# Editing a minibinder against a MafI family immunity protein

A tyrosine sits on one of the target's helices, offering a flat ring to pack against and a hydroxyl for hydrogen bonding. The site it belongs to is mostly helical and rich in acidic side chains. The target is a MafI family immunity protein from Spirosomataceae, possibly a single domain of it, and the binder is an 88-residue minibinder.

Target sequence: MLQMIMNSLDTDIFDLIFKCSSLGLPEKDSNDARSYLENNERGLAFDTLLTQIYEYDILIDGDIYRQIEAIARELSINAEDYAFITKLIRPNTY

Starting binder: MSEEERRNRAVGREVVPPVLKQARVLVRPRGLDPAFVDQVEAVLNRYVEAGESLGDVVLDEVEGLPENARRKLERFARASFRVFPREA

Here is the predicted structure of the unmutated complex.
């Protein structure tokens, strides 16, 4: 599990970090999340991303939300533990 | 104070703010008492001031904090402390 899923799952989380950074997440938070991931702390990286986009009210689109859902499933994180992020989902205006 | 205790204080001071950010996001959306964040902070600061390792932190003295939230914060604090770079 770790060898194959770590590469794919790690890539998905790195991509999420990049997307959040592009949406305005401060570089310090992006670096912290990346550092956790580089130290095999996928859960901390993911939790850091979600808490910081929530703190900064960074709006996300449905594609990013679906990515969050997919990563949460891979990490066995219950929907109720990230449901707070749904407030950030932009209405479909584009 | 020993060299280990001094290092634990320095690392702990850097770990506390991220843990408190996690605590806010755990309590606020779930409608939990925001005072839990202050209580978590108090426990973390005692570890730091005593030079104790946050890699061993327990938060069970925060009475009334739901167990799943407590375990998540303990795991986050402990992991953050363990992966934090240590001075050579």
């Amino acid at each position: 599990m770790l060898q194959m899923i770590m590469n794919s799952l790690d890539t998905d989380i790195f991509d999420l970090i990049f997307k959040c950074s592009s949406l305005g997440l401060p570089e310090k938070d992006s670096n912290d999340a990346r550092s956790y991931l580089e130290n095999n702390e996928r859960g901390l990286a993911f939790d850091t991303l979600l808490t910081q986009i929530y703190e900064y009210d960074i709006l996300i689109d449905g594609d990013i939300y679906r990515q969050i859902e997919a990563i949460a499933r891979e990490l066995s994180i219950n929907a109720e533990d990230y449901a707070f992020i749904t407030k950030l989902i932009r209405p479909n205006t584009y | 104070m020993s060299e280990e205790e001094r290092r634990n204080r320095a690392v702990g001071r850097e770990v506390v703010p991220p843990v408190l950010k996690q605590a806010r996001v755990l309590v606020r959306p779930r409608g939990l008492d925001p005072a839990f964040v202050d209580q978590v902070e108090a426990v973390l600061n005692r570890y730091v001031e005593a030079g104790e390792s946050l890699g061993d932190v327990v938060l069970d003295e925060v009475e009334g904090l739901p167990e799943n939230a407590r375990r998540k914060l303990e795991r986050f604090a402990r992991a953050s402390f363990r992966v934090f770079p240590r001075e050579a």

All structures and outcomes here were computed rather than measured, with each edit's effect inferred from a predicted interface.

The starting binder used two helices. From helix 1, Lys21, Arg28 and Arg30 formed salt bridges with the target's Asp29, Glu55 and Asp81, respectively. From helix 3, Lys72 paired with target Asp47, while Phe76, Ala79 and Val83 covered the patch around target Tyr36 and Leu44. A script chose the edits, and each step was made on the best design so far, called the parent.

## Step 1: P85R

P85R was a predicted gain for binding. Neither proline nor arginine kept a steady contact with the target from this helix 3 position, so the contacts don't explain the result. Removing a proline may have helped the helix, or the positive charge may have suited the acidic site. The edit was kept.

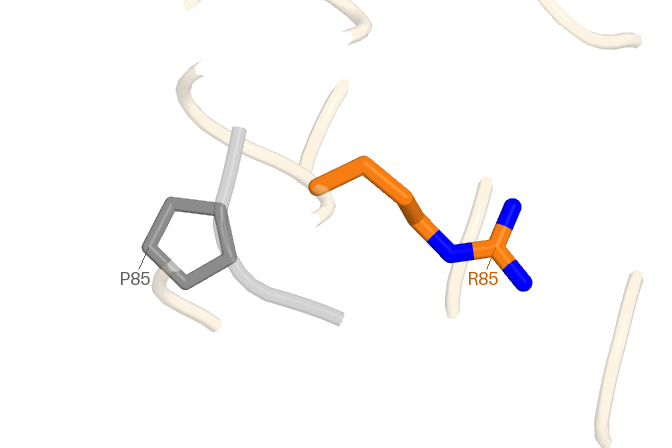
P85R, with the old side chain in gray and the new one in orange; target residues, blue in close-ups, are too distant to appear here. Throughout, dashed lines are the polar contacts of just the one model drawn; only those that persist from model to model count as bonds in the text.

## Step 2: P29H

As for P29H, the binder ended up with far better predicted binding. In helix 1, Pro29 had rested against target Tyr54 and Phe84. Histidine kept the Phe84 contact, and the binder's neighboring Arg28 now lay against Tyr54. Histidine's flat, polar ring may suit this aromatic patch, and its backbone can donate a helical hydrogen bond that proline's cannot. His29 joined the parent.

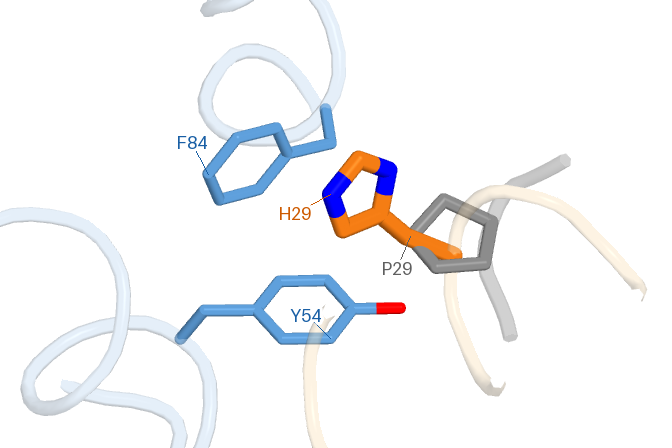
P29H beside target Tyr54 and Phe84.

## Step 3: K21L

Basically, K21L pushed predicted binding sharply downward. Lys21, in binder helix 1, had formed a salt bridge with target Asp29 and leaned on Gln52. Leucine touched the target's Thr51, Gln52 and Glu55 but had no charge to offer Asp29, and binder Phe76 also lost contact with target Tyr36. The new packing apparently could not make up for these losses, and Lys21 stayed.

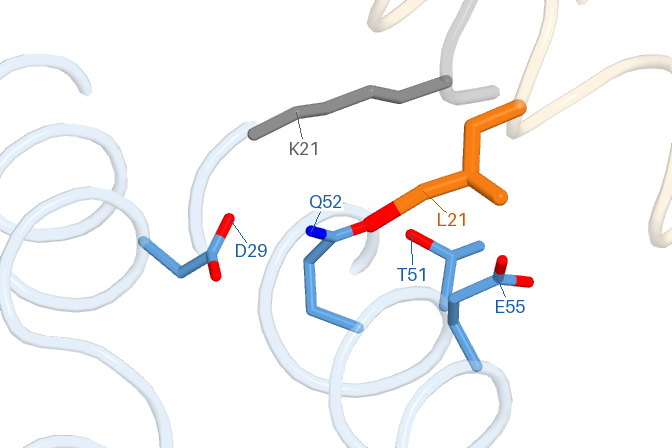
K21L with target Asp29, Thr51, Gln52 and Glu55.

## Step 4: E87K

When it came to E87K, modelled binding stayed about where it was. Glu87, in helix 3, had hydrogen-bonded to target Ser35 and Asn39. Lysine kept only the Ser35 bond, while binder Arg86 picked up one to the backbone of target Asn39. The loss and gain may have cancelled out. The edit was not carried forward.

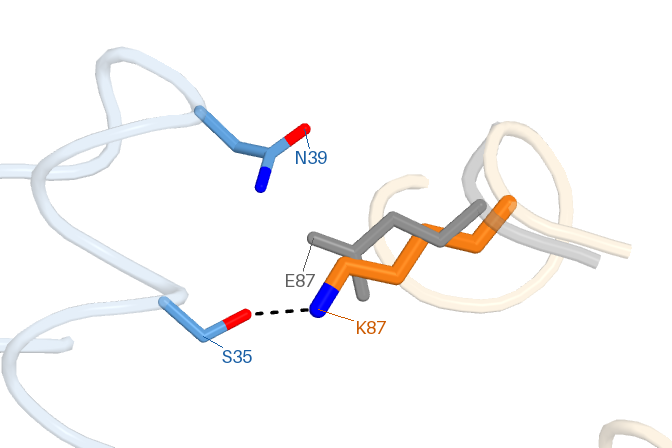
E87K with target Ser35 and Asn39.

## Step 5: K21R

K21R was a large loss for predicted binding. Arginine preserved the charge and the contact with target Gln52, but its salt bridge went to target Asp32 in place of Asp29. This suggests that charge alone was not enough, and that arginine's longer reach and broader tip fitted less well. The parent kept its lysine.

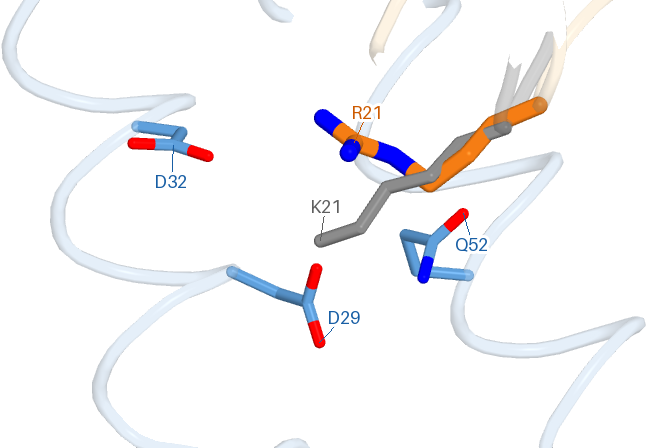
K21R with target Asp29, Asp32 and Gln52.

## Step 6: A79L

With A79L, the binder was predicted to bind better. The small Ala79 in helix 3 had touched only target Leu44, whereas leucine reached both Leu44 and Glu41. The larger nonpolar side chain probably covered more surface, which can include the carbon stem of a glutamate. Leu79 was carried forward alongside Arg85 and His29.

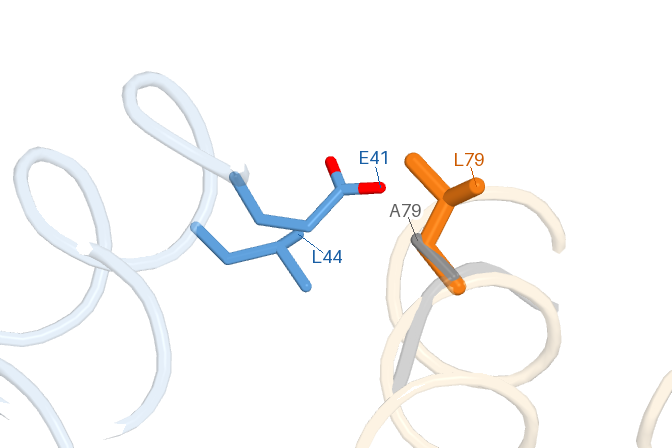
A79L with target Glu41 and Leu44.

## Step 7: K72N

K72N drove predicted binding steeply down. Lys72, in helix 3, had formed a salt bridge with target Asp47. With asparagine there, the binder could not be placed reliably, so no new contacts could be read. A shorter, neutral side chain cannot make that charge pair, which is a plausible cause. The edit was dropped.

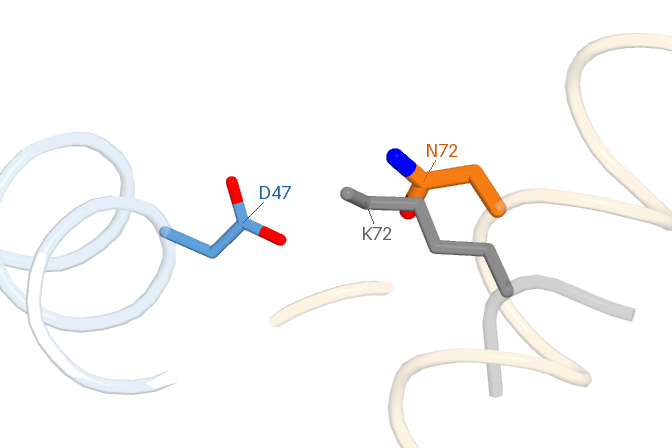
K72N with target Asp47.

## Step 8: P18V and F76L

When P18V and F76L came together, modelled binding got far worse. Pro18 in helix 1 had only grazed target Asp32 and Tyr36, while Phe76 in helix 3 had nestled against target Tyr36, Leu44 and Asp47. The edited binder's position on the target was uncertain. Losing the well-connected aromatic ring is a likely explanation, but neither edit was tested alone. Both were discarded.

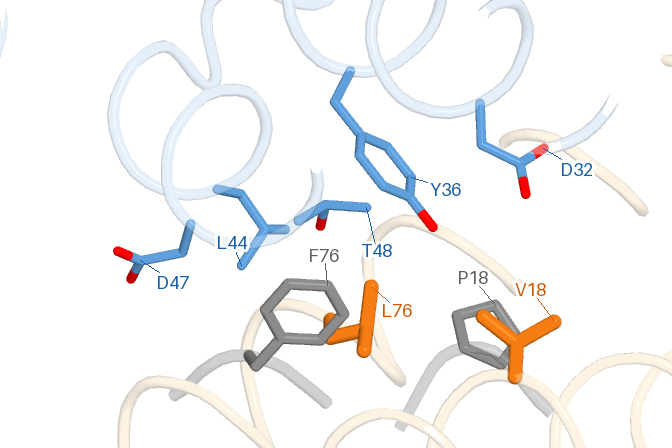
F76L and P18V with target Asp32, Tyr36, Leu44, Asp47 and Thr48.

## Step 9: V58S

V58S was roughly binding-neutral in the prediction. Position 58 lies in a binder loop, where neither valine nor serine held a lasting contact with the target, which may be why the swap mattered little. Binder His29, which by now also touched target Tyr54 in the parent, lost that contact at no evident cost. The parent was unchanged.

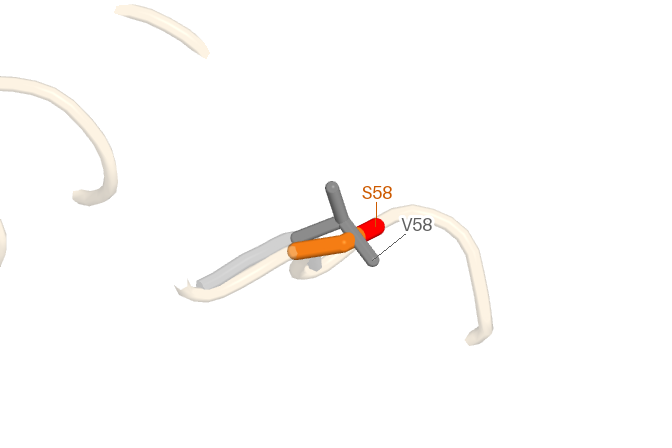
V58S, with no target residue near enough to be drawn.

## Step 10: V83A

As for V83A, predicted binding ended up far worse. From helix 3, Val83 had touched target Tyr36, Asn39 and Glu41, and alanine reached only Glu41. Elsewhere, binder Lys21, Leu79 and Glu87 lost their respective contacts with target Gln52, Glu41 and Ser35, although binder Arg86 gained a salt bridge to Glu41. Valine's branched bulk seems to have helped seat the helix, and it was retained.

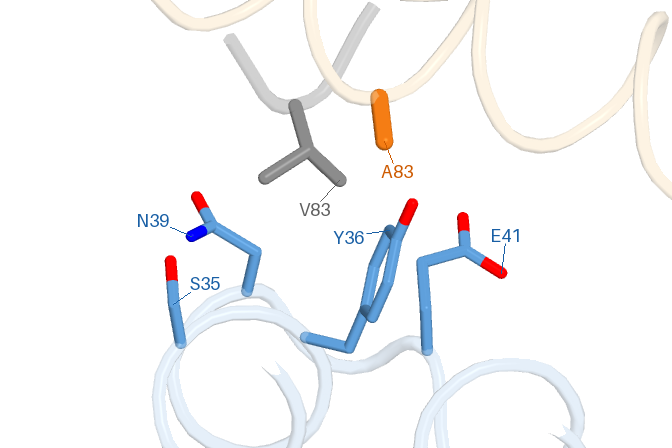
V83A with target Ser35, Tyr36, Asn39 and Glu41.

## Step 11: H29E and L79D

Together, H29E and L79D pushed predicted binding downward. The binder's Glu29 lay against target Tyr54 and Phe84, as histidine had. Its Asp79 still touched target Leu44, but put a negative charge near target Glu41, where leucine had packed. Repulsion is a reasonable suspect, though the paired edits leave the blame unsettled. Neither was kept.

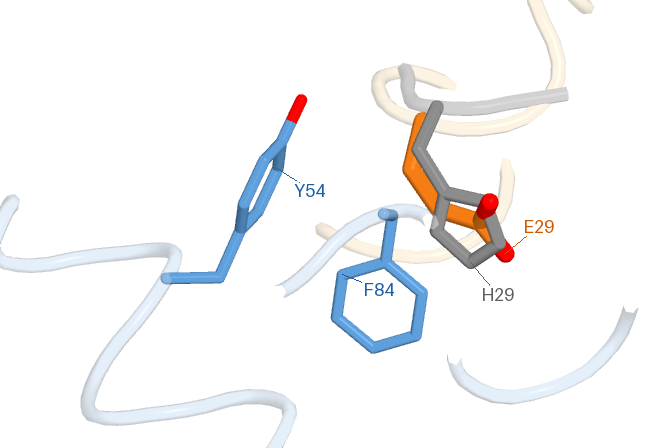
H29E with target Tyr54 and Phe84.

## Step 12: K21R and H29R

When it came to K21R with H29R, computed binding got worse. Binder Arg21 kept lysine's contacts with target Asp29 and Gln52 and added a salt bridge to Asp32. Binder Arg29 met target Tyr54 and Phe84, just as histidine had. These contacts don't account for the decline, a reminder that an extra salt bridge need not improve a design. Both edits were set aside.

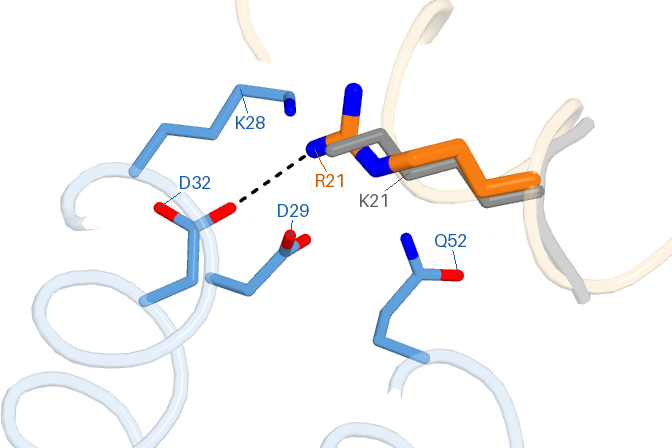
K21R among target Lys28, Asp29, Asp32 and Gln52.

## Step 13: K21R

K21R alone, now on the parent carrying Leu79, was again a large predicted loss. Arginine still touched target Gln52 and once more traded Asp29 for Asp32, while binder Val25 gained contact with target Phe84. The milder loss in step 12 might reflect the Asp29 bridge surviving when H29R was also present. Lys21 remained.

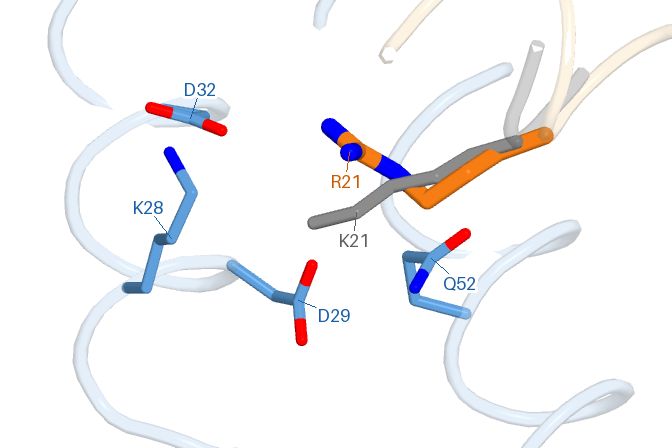
K21R with target Lys28, Asp29, Asp32 and Gln52.

## Step 14: H29I

With H29I, the binder was expected to bind far worse. Isoleucine touched target Tyr54 and Phe84 as histidine had, so the local partners don't explain the drop. However, binder Arg30 lost its salt bridge to target Asp81, and binder Phe76 lost contact with target Asp47. The branched side chain may have shifted how the binder sat. His29 stayed.

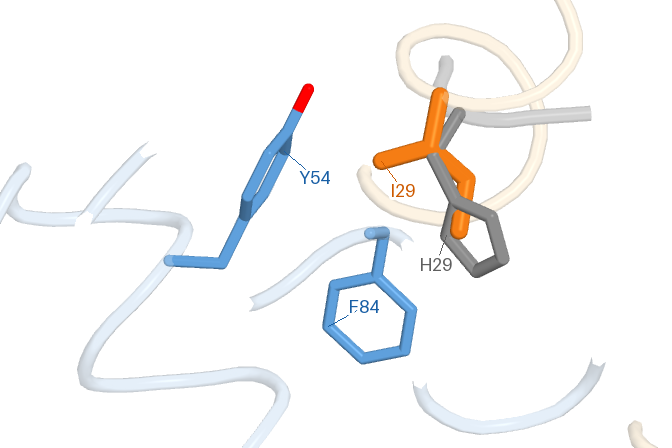
H29I with target Tyr54 and Phe84.

## Step 15: R28K

Basically, R28K moved predicted binding almost nowhere. Arg28, in helix 1, had rested on target Tyr54 and formed a salt bridge with Glu55. Lysine kept the packing without the bridge, suggesting that this charge pair contributed little. The parent kept arginine.

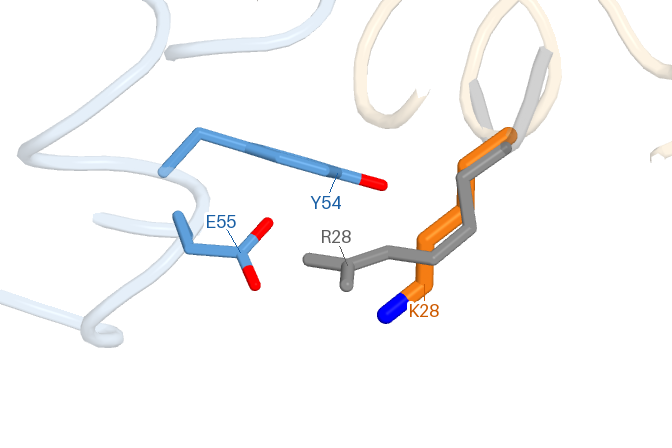
R28K with target Tyr54 and Glu55.

## Step 16: K21W

In the case of K21W, modelled binding got worse. Tryptophan lay against target Gln52 and Glu55 but gave up the Asp29 salt bridge. Binder Val25 gained contact with target Phe84, while binder His29 and Val83 parted from target Tyr54 and Glu41, respectively. As with leucine, packing seemed a poor substitute for lysine's charge pair. The edit was dropped.

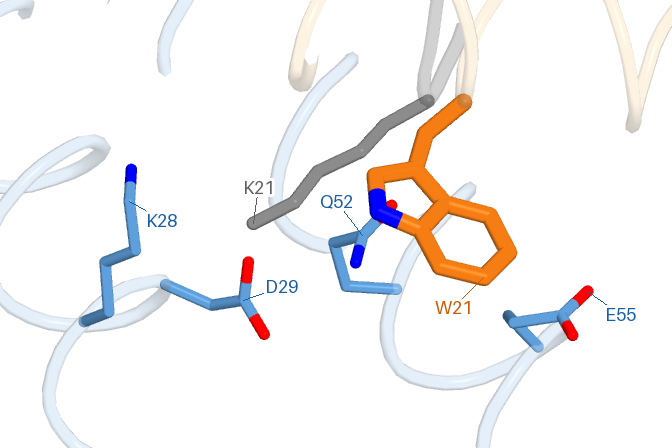
K21W with target Lys28, Asp29, Gln52 and Glu55.

## Step 17: P18H and E87M

P18H with E87M was a predicted gain for binding. Where Pro18 had only brushed target Asp32 and Tyr36, histidine packed against both and hydrogen-bonded to Tyr36. Binder Lys21 also added a salt bridge to target Asp32. In helix 3, Met87 gave up glutamate's hydrogen bonds to target Ser35 and Asn39 and merely skimmed them. The new contacts clustered around His18, but neither edit was isolated, so the credit belongs to the pair. Both were kept.

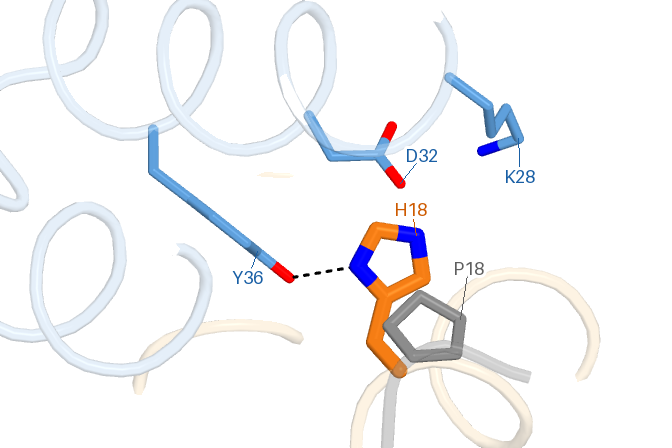
P18H with target Lys28, Asp32 and Tyr36.

## The final design

The best design came from step 17 and carried P18H, P29H, A79L, P85R and E87M. It was predicted to bind far better than the starting binder, and its interface was modelled with confidence.

Final binder: MSEEERRNRAVGREVVPHVLKQARVLVRHRGLDPAFVDQVEAVLNRYVEAGESLGDVVLDEVEGLPENARRKLERFARLSFRVFRRMA

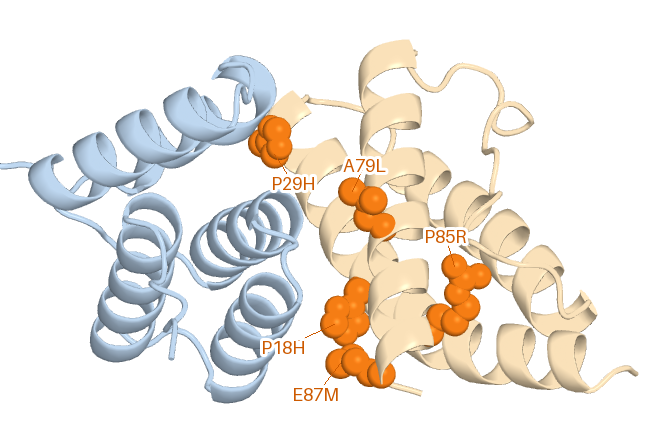
The final complex, with the target in pale blue, the binder in pale orange and the side chains that differ from the start as orange spheres.

## What this target wants from a binder

The predictions favored well-placed positive charges: binder Lys21 facing target Asp29, and binder Lys72 facing target Asp47. They also favored nonpolar bulk along helix 3, with Phe76, Leu79 and Val83 covering the target's Tyr36, Glu41 and Leu44, although Phe76 was changed only as part of a pair.

On helix 1, histidine was the preferred residue at position 29, against target Tyr54 and Phe84. A histidine at position 18, reaching target Tyr36, was favored in combination with Met87. Arginine did better than proline at binder position 85 despite having no steady contact, and positions 28, 58 and 87 tolerated the swaps tried.

The predictions argued against leucine, tryptophan or even arginine at binder position 21, asparagine at 72, isoleucine at 29 and alanine at 83. More tentatively, they disfavored an acidic side chain at position 79, next to the target's own Glu41.